# Antibody variants against a bacterial SCP2 domain-containing protein

A phenylalanine set among helical methionines is the only aromatic residue at the site considered here, on a bacterial SCP2 domain-containing protein. The binder is an antibody Fv, numbered sequentially along each chain. All structures and binding effects are computed predictions, which only experiments could confirm.

Target sequence: MSLKELFAGLQEKINSDPSKIAGIAATYQFCLSGEGGGDYNVVFADGTGQVNEGLADNANITIRMEAVDFLDLTTGKLDAMGAFMTGKLKVEGDMSLAMRLQGLLG

Starting Fv: VH: QVQLVQSGAEVKKPGSSVKVSCKASGYTGTRLIISWVRQAPGQGLEYLGIILIKKGTTNYNEKFKGRVTITADKSTSTAYMELSSLRSEDTAVYYCARDEVDPEYLSFTIEVWGQGTMVTVSS VL: DVVMTQSPLSLPVTLGQPASISCRSSQSFVHYNGNISLYWFQQRPGQSPRRLIYKGSNRDSGVPDRFSGSGSGTDFTLKISRVEAEDVGVYYCMQSVQAPQTFGQGTKLEIK

Each round alters the parent sequence, meaning the best design so far. The model cannot place the starting Fv on the target with confidence.

## Heavy-chain CDR-H2 and CDR-H3, and light-chain CDR-L1

In round 1, heavy-chain L106V leaves the Fv less likely to bind, by the model. Neither the leucine nor the shorter valine in CDR-H3 gives a reliable complex, so contacts cannot explain the difference.

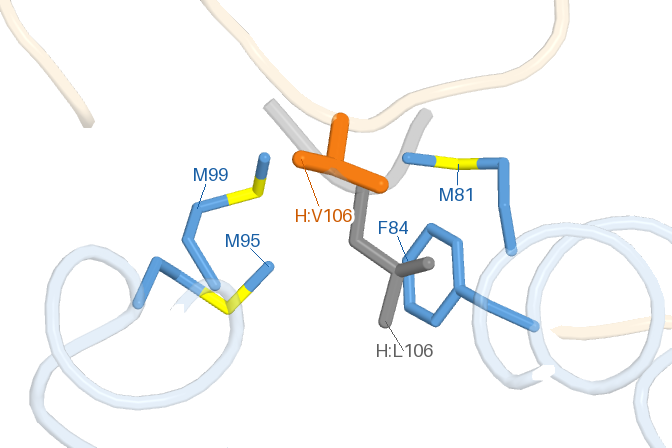
Heavy-chain L106V, with the old binder laid onto the new pose, shows the old side chain in gray, the new in orange and target Met81, Phe84, Met95 and Met99 in blue. Here and below, any dashes link polar atoms that lie close in one sampled model; only those that persist from model to model count as bonds in the text.

Round 2, heavy-chain L52N, also lowers the predicted likelihood of binding. A polar amide replaces a hydrophobic side chain in CDR-H2, but the placement remains too uncertain to interpret.

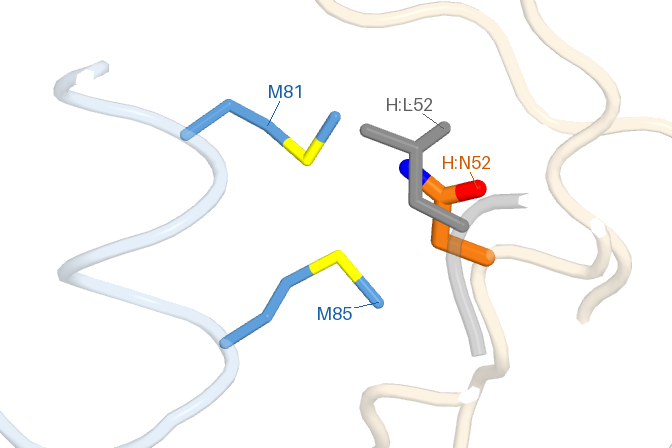
Heavy-chain L52N is shown with target Met81 and Met85.

Round 3 combines heavy-chain L106W with light-chain Y32S, and the model finds this Fv far more likely to bind. A defined complex emerges, in which heavy-chain Trp106 rests against target Ala80, Met81, Phe84, Ala98 and Met99. Light-chain Ser32 hydrogen-bonds to target Asp94 and Ser96, with a further backbone bond to that aspartate. A broad indole plausibly suits the hydrophobic patch and a small hydroxyl its polar edge, although their contributions cannot be separated. Both changes enter the parent sequence.

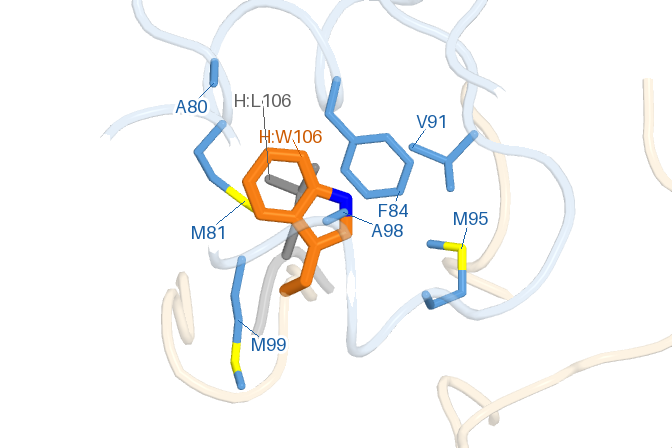
Heavy-chain L106W is shown with target Ala80, Met81, Phe84, Val91, Met95, Ala98 and Met99.

## The target's helical face

With heavy-chain S107I in round 4, binding becomes far less likely in the model. The serine only grazes target Met81, and isoleucine finds no lasting contact. New contacts form elsewhere, but heavy-chain Arg31 loses its salt bridge to target Asp79 and heavy-chain Phe108 leaves target Met81. The added bulk may shift how the Fv sits.

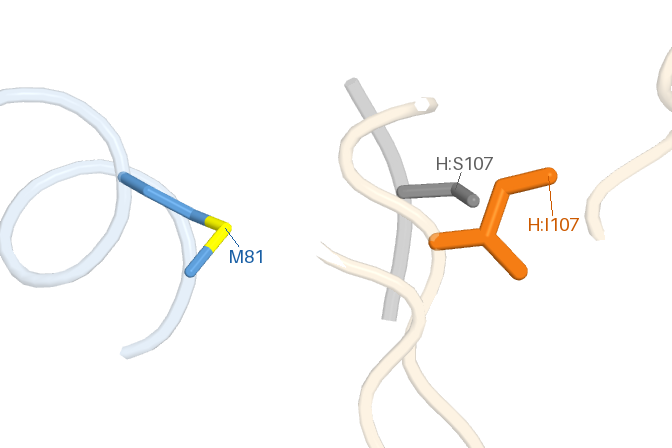
Heavy-chain S107I is shown with target Met81.

Round 5 pairs heavy-chain W106S with light-chain N33D, giving a variant predicted to be far less likely to bind. Serine merely brushes the hydrophobic patch that tryptophan covers, whereas light-chain residue 33 lies against target Ser96 in either form. Loss of the indole is the likelier cause, though the added charge may contribute.

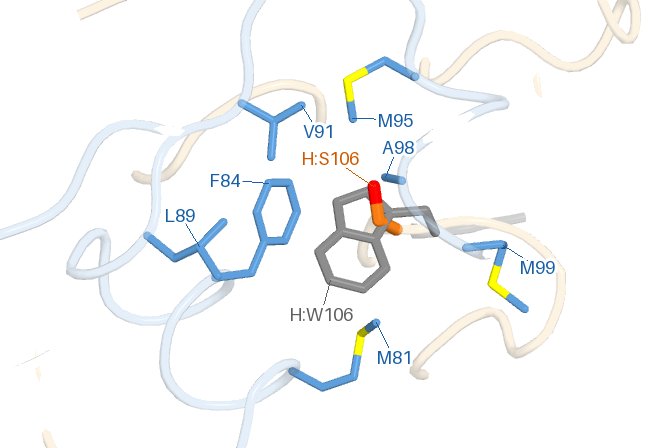
Heavy-chain W106S is shown with target Met81, Phe84, Leu89, Val91, Met95, Ala98 and Met99.

In round 6, heavy-chain N59L makes binding far less likely, by the model. The asparagine lies against target Thr86, and with leucine the whole complex becomes uncertain. This suggests that a bulky nonpolar group fits poorly here.

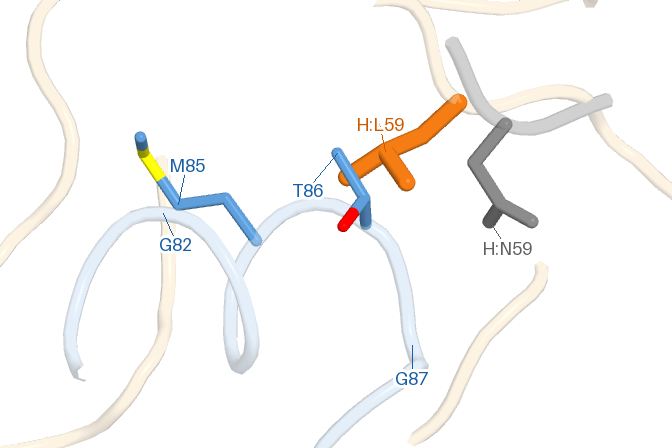
Heavy-chain N59L, with the variant laid onto the earlier pose, is shown with target Gly82, Met85, Thr86 and Gly87.

Round 7 introduces heavy-chain F108Y, which the model judges more likely to bind. Both rings contact target Met81, Phe84 and Met85, so the aromatic packing survives, but the contacts do not reveal what the hydroxyl adds. The tyrosine is carried forward.

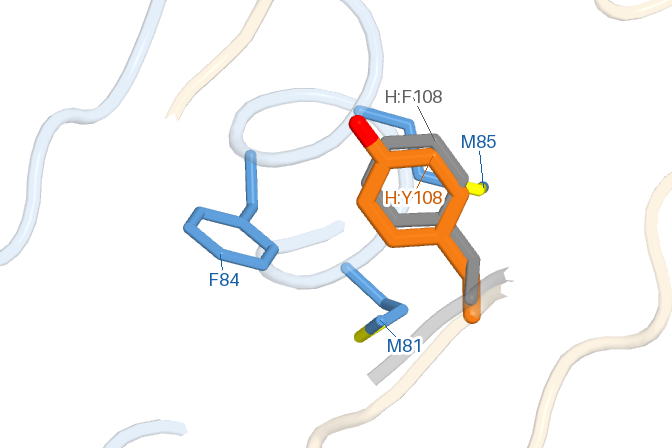
Heavy-chain F108Y is shown with target Met81, Phe84 and Met85.

Heavy-chain Y108E, in round 8, sharply reduces the computed likelihood of binding. Glutamate retains target Met85 but gives up Met81 and Phe84, and several contacts in other loops rearrange. A carboxylate is probably a poor substitute for a ring on this nonpolar surface, where burying a charge is costly.

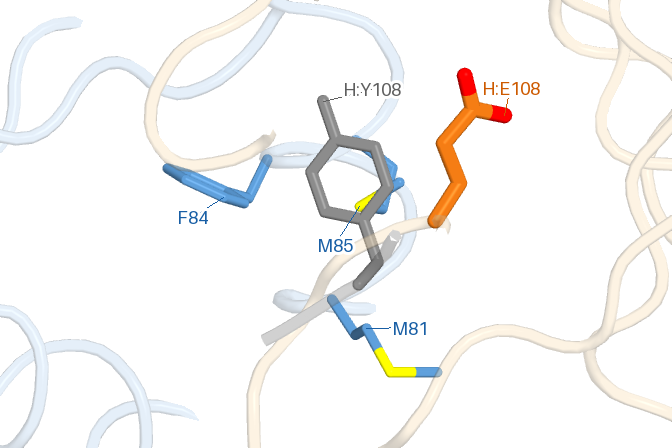
Heavy-chain Y108E is shown with target Met81, Phe84 and Met85.

## The heavy-chain rim

Round 9 tests heavy-chain T57L, and the modelled Fv is far less likely to bind. Threonine sits against target Thr86, whereas leucine meets target Gly82. Despite some new contacts elsewhere, heavy-chain Leu52 parts from target Thr86, and heavy-chain Lys55 loses its hydrogen bond to the backbone of target Lys77. The larger side chain may displace CDR-H2.

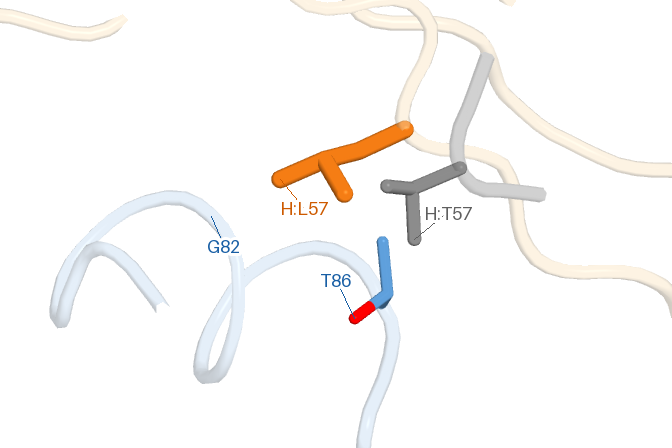
Heavy-chain T57L is shown with target Gly82 and Thr86.

By the model, heavy-chain K55Y in round 10 is less likely to bind. Tyrosine leans on target Lys77 without supplying the hydrogen bond to its backbone, and heavy-chain Leu52 and light-chain Val30 both lose packing. The ring's contact apparently does not repay these losses.

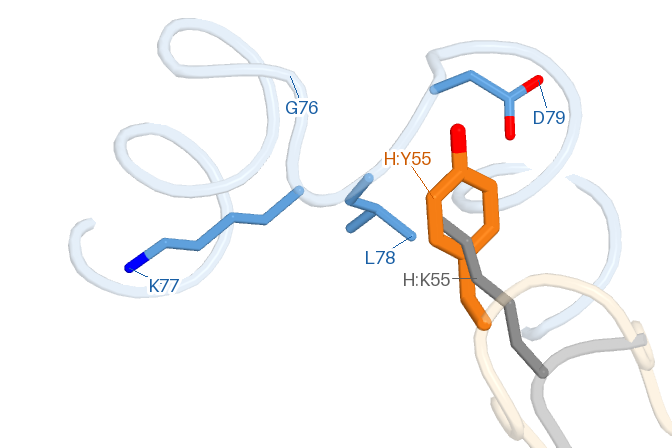
Heavy-chain K55Y is shown with target Gly76, Lys77, Leu78 and Asp79.

Round 11 joins heavy-chain R31S and S107G, and predicted binding becomes less likely. Serine cannot replace the arginine's salt bridge to target Asp79, and the hydrogen bond from heavy-chain Lys55 also disappears. Glycine at heavy-chain 107 skims target Met81 as the serine does. The missing charge pair is a reasonable explanation, but neither change is tested alone.

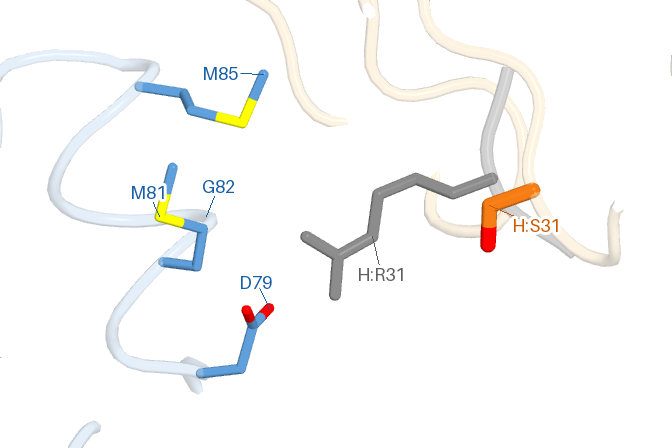
Heavy-chain R31S is shown with target Asp79, Met81, Gly82 and Met85.

In round 12, heavy-chain K55Q and E104P together yield an Fv that the model rates less likely to bind. Glutamine loses the bond to the backbone of target Lys77 and finds no stable partner, while proline, like the glutamate it replaces, only just reaches target Met99. The result agrees with round 10 in suggesting a role for heavy-chain Lys55, although proline may also constrain CDR-H3.

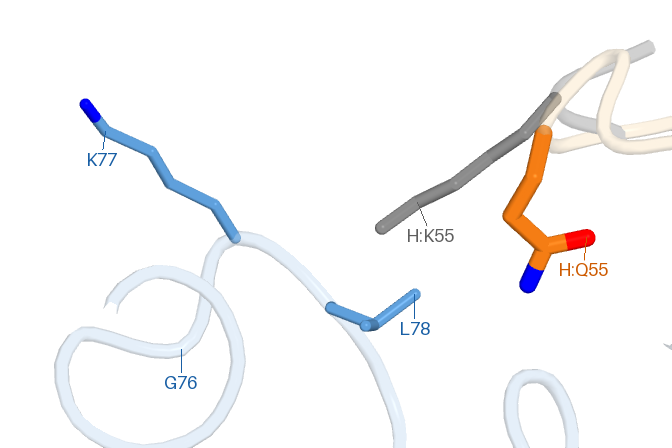
Heavy-chain K55Q is shown with target Gly76, Lys77 and Leu78.

## Light-chain loops and flanking heavy-chain positions

Light-chain V97W, in round 13, makes binding less likely according to the model. Valine in CDR-L3 fits against target Met95, whereas tryptophan makes only glancing contact with target Phe84 and Met95. Light-chain Val30 also loses target Gly93. The indole may be too large to settle here.

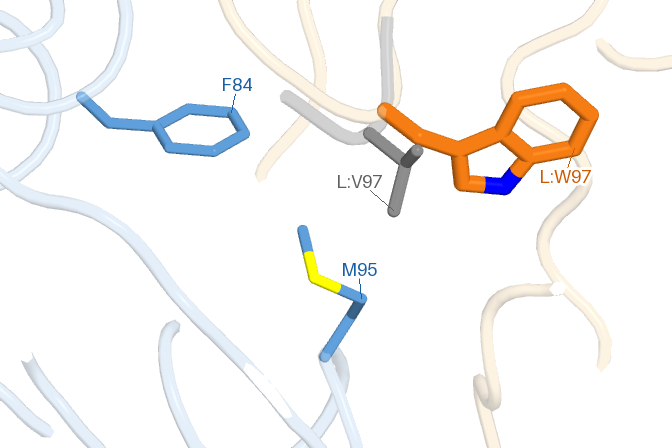
Light-chain V97W is shown with target Phe84 and Met95.

Round 14 makes the change heavy-chain T109G, and the Fv is predicted to be more likely to bind. Neither residue holds a contact with the target, although light-chain His31 takes over from light-chain Asn33 against target Ser96. Glycine may let CDR-H3 adopt a more favorable shape, but the contacts do not establish this. The change joins the parent sequence.

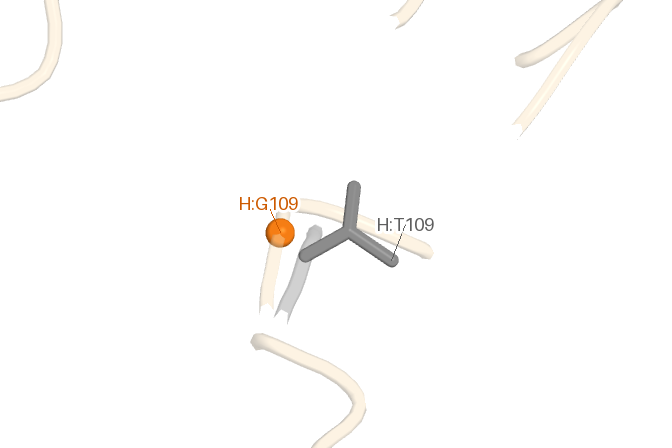
Heavy-chain T109G is shown with no target residue near enough to draw.

With heavy-chain N59S in round 15, the model finds binding about as likely as before. Serine stays against target Thr86 and adds a hydrogen bond to its backbone, without evident benefit, so the parent sequence keeps asparagine. Taken with round 6, this suggests that the position accepts small polar residues.

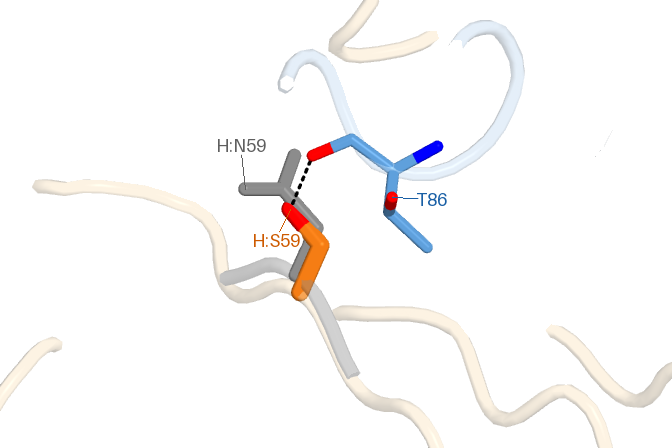
Heavy-chain N59S is shown with target Thr86.

Round 16 combines heavy-chain T58Q and light-chain S32L, lowering the modelled likelihood of binding. Heavy-chain residue 58 remains at the fringe of target Thr86. The leucine preserves the backbone bond to target Asp94 but lacks the hydroxyl that bonds to target Asp94 and Ser96. That loss probably matters more, though the pairing leaves it unproven.

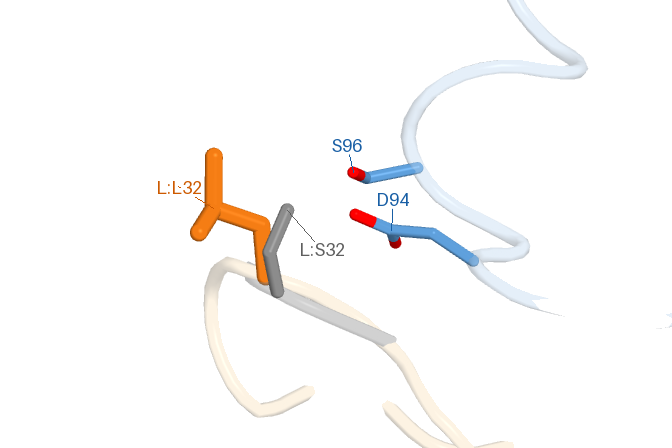
Light-chain S32L is shown with target Asp94 and Ser96.

## The whole interface

The best design carries heavy-chain L106W, F108Y and T109G with light-chain Y32S. By the model, it is far more likely to bind than the starting Fv, and its interface is confidently placed.

Final Fv: VH: QVQLVQSGAEVKKPGSSVKVSCKASGYTGTRLIISWVRQAPGQGLEYLGIILIKKGTTNYNEKFKGRVTITADKSTSTAYMELSSLRSEDTAVYYCARDEVDPEYWSYGIEVWGQGTMVTVSS VL: DVVMTQSPLSLPVTLGQPASISCRSSQSFVHSNGNISLYWFQQRPGQSPRRLIYKGSNRDSGVPDRFSGSGSGTDFTLKISRVEAEDVGVYYCMQSVQAPQTFGQGTKLEIK

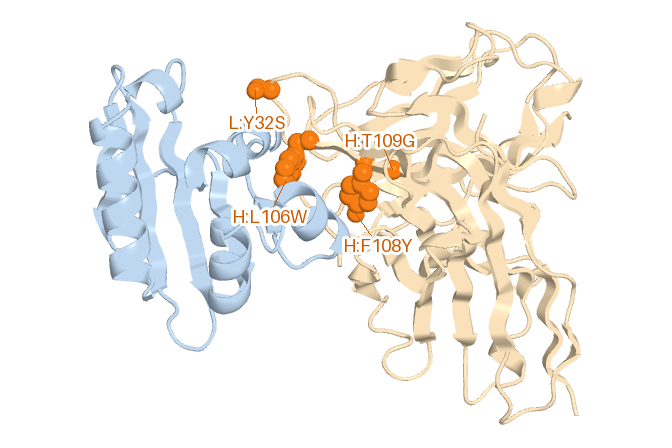
The final complex shows the target in pale blue and the binder in pale orange, with side chains that differ from the start as orange spheres.

The predictions favor an aromatic center, with heavy-chain Trp106 and Tyr108 together covering target Phe84 and methionines 81, 85, 95 and 99. Smaller hydrophobic residues surround them: heavy-chain Ile33, Leu52 and Val101 meet target Met85, and light-chain Val97 meets target Met95.

At the edges, they favor polar partners. Heavy-chain Arg31 pairs with target Asp79, heavy-chain Lys55 reaches the backbone of target Lys77, and compact polar residues at heavy-chain 57 and 59 adjoin target Thr86. Light-chain residues 30 to 32 follow target Gly93 to Ser96, with the binder's serine supplying side-chain hydrogen bonds. Beside the aromatic pair, the preferred residues are small, with serine at heavy-chain 107 and glycine at 109.

The model disfavors trading the central rings for small or charged groups, giving up the polar bonds at the rim, and placing bulky hydrophobic side chains at heavy-chain 57, 59 or 107 or at light-chain 97.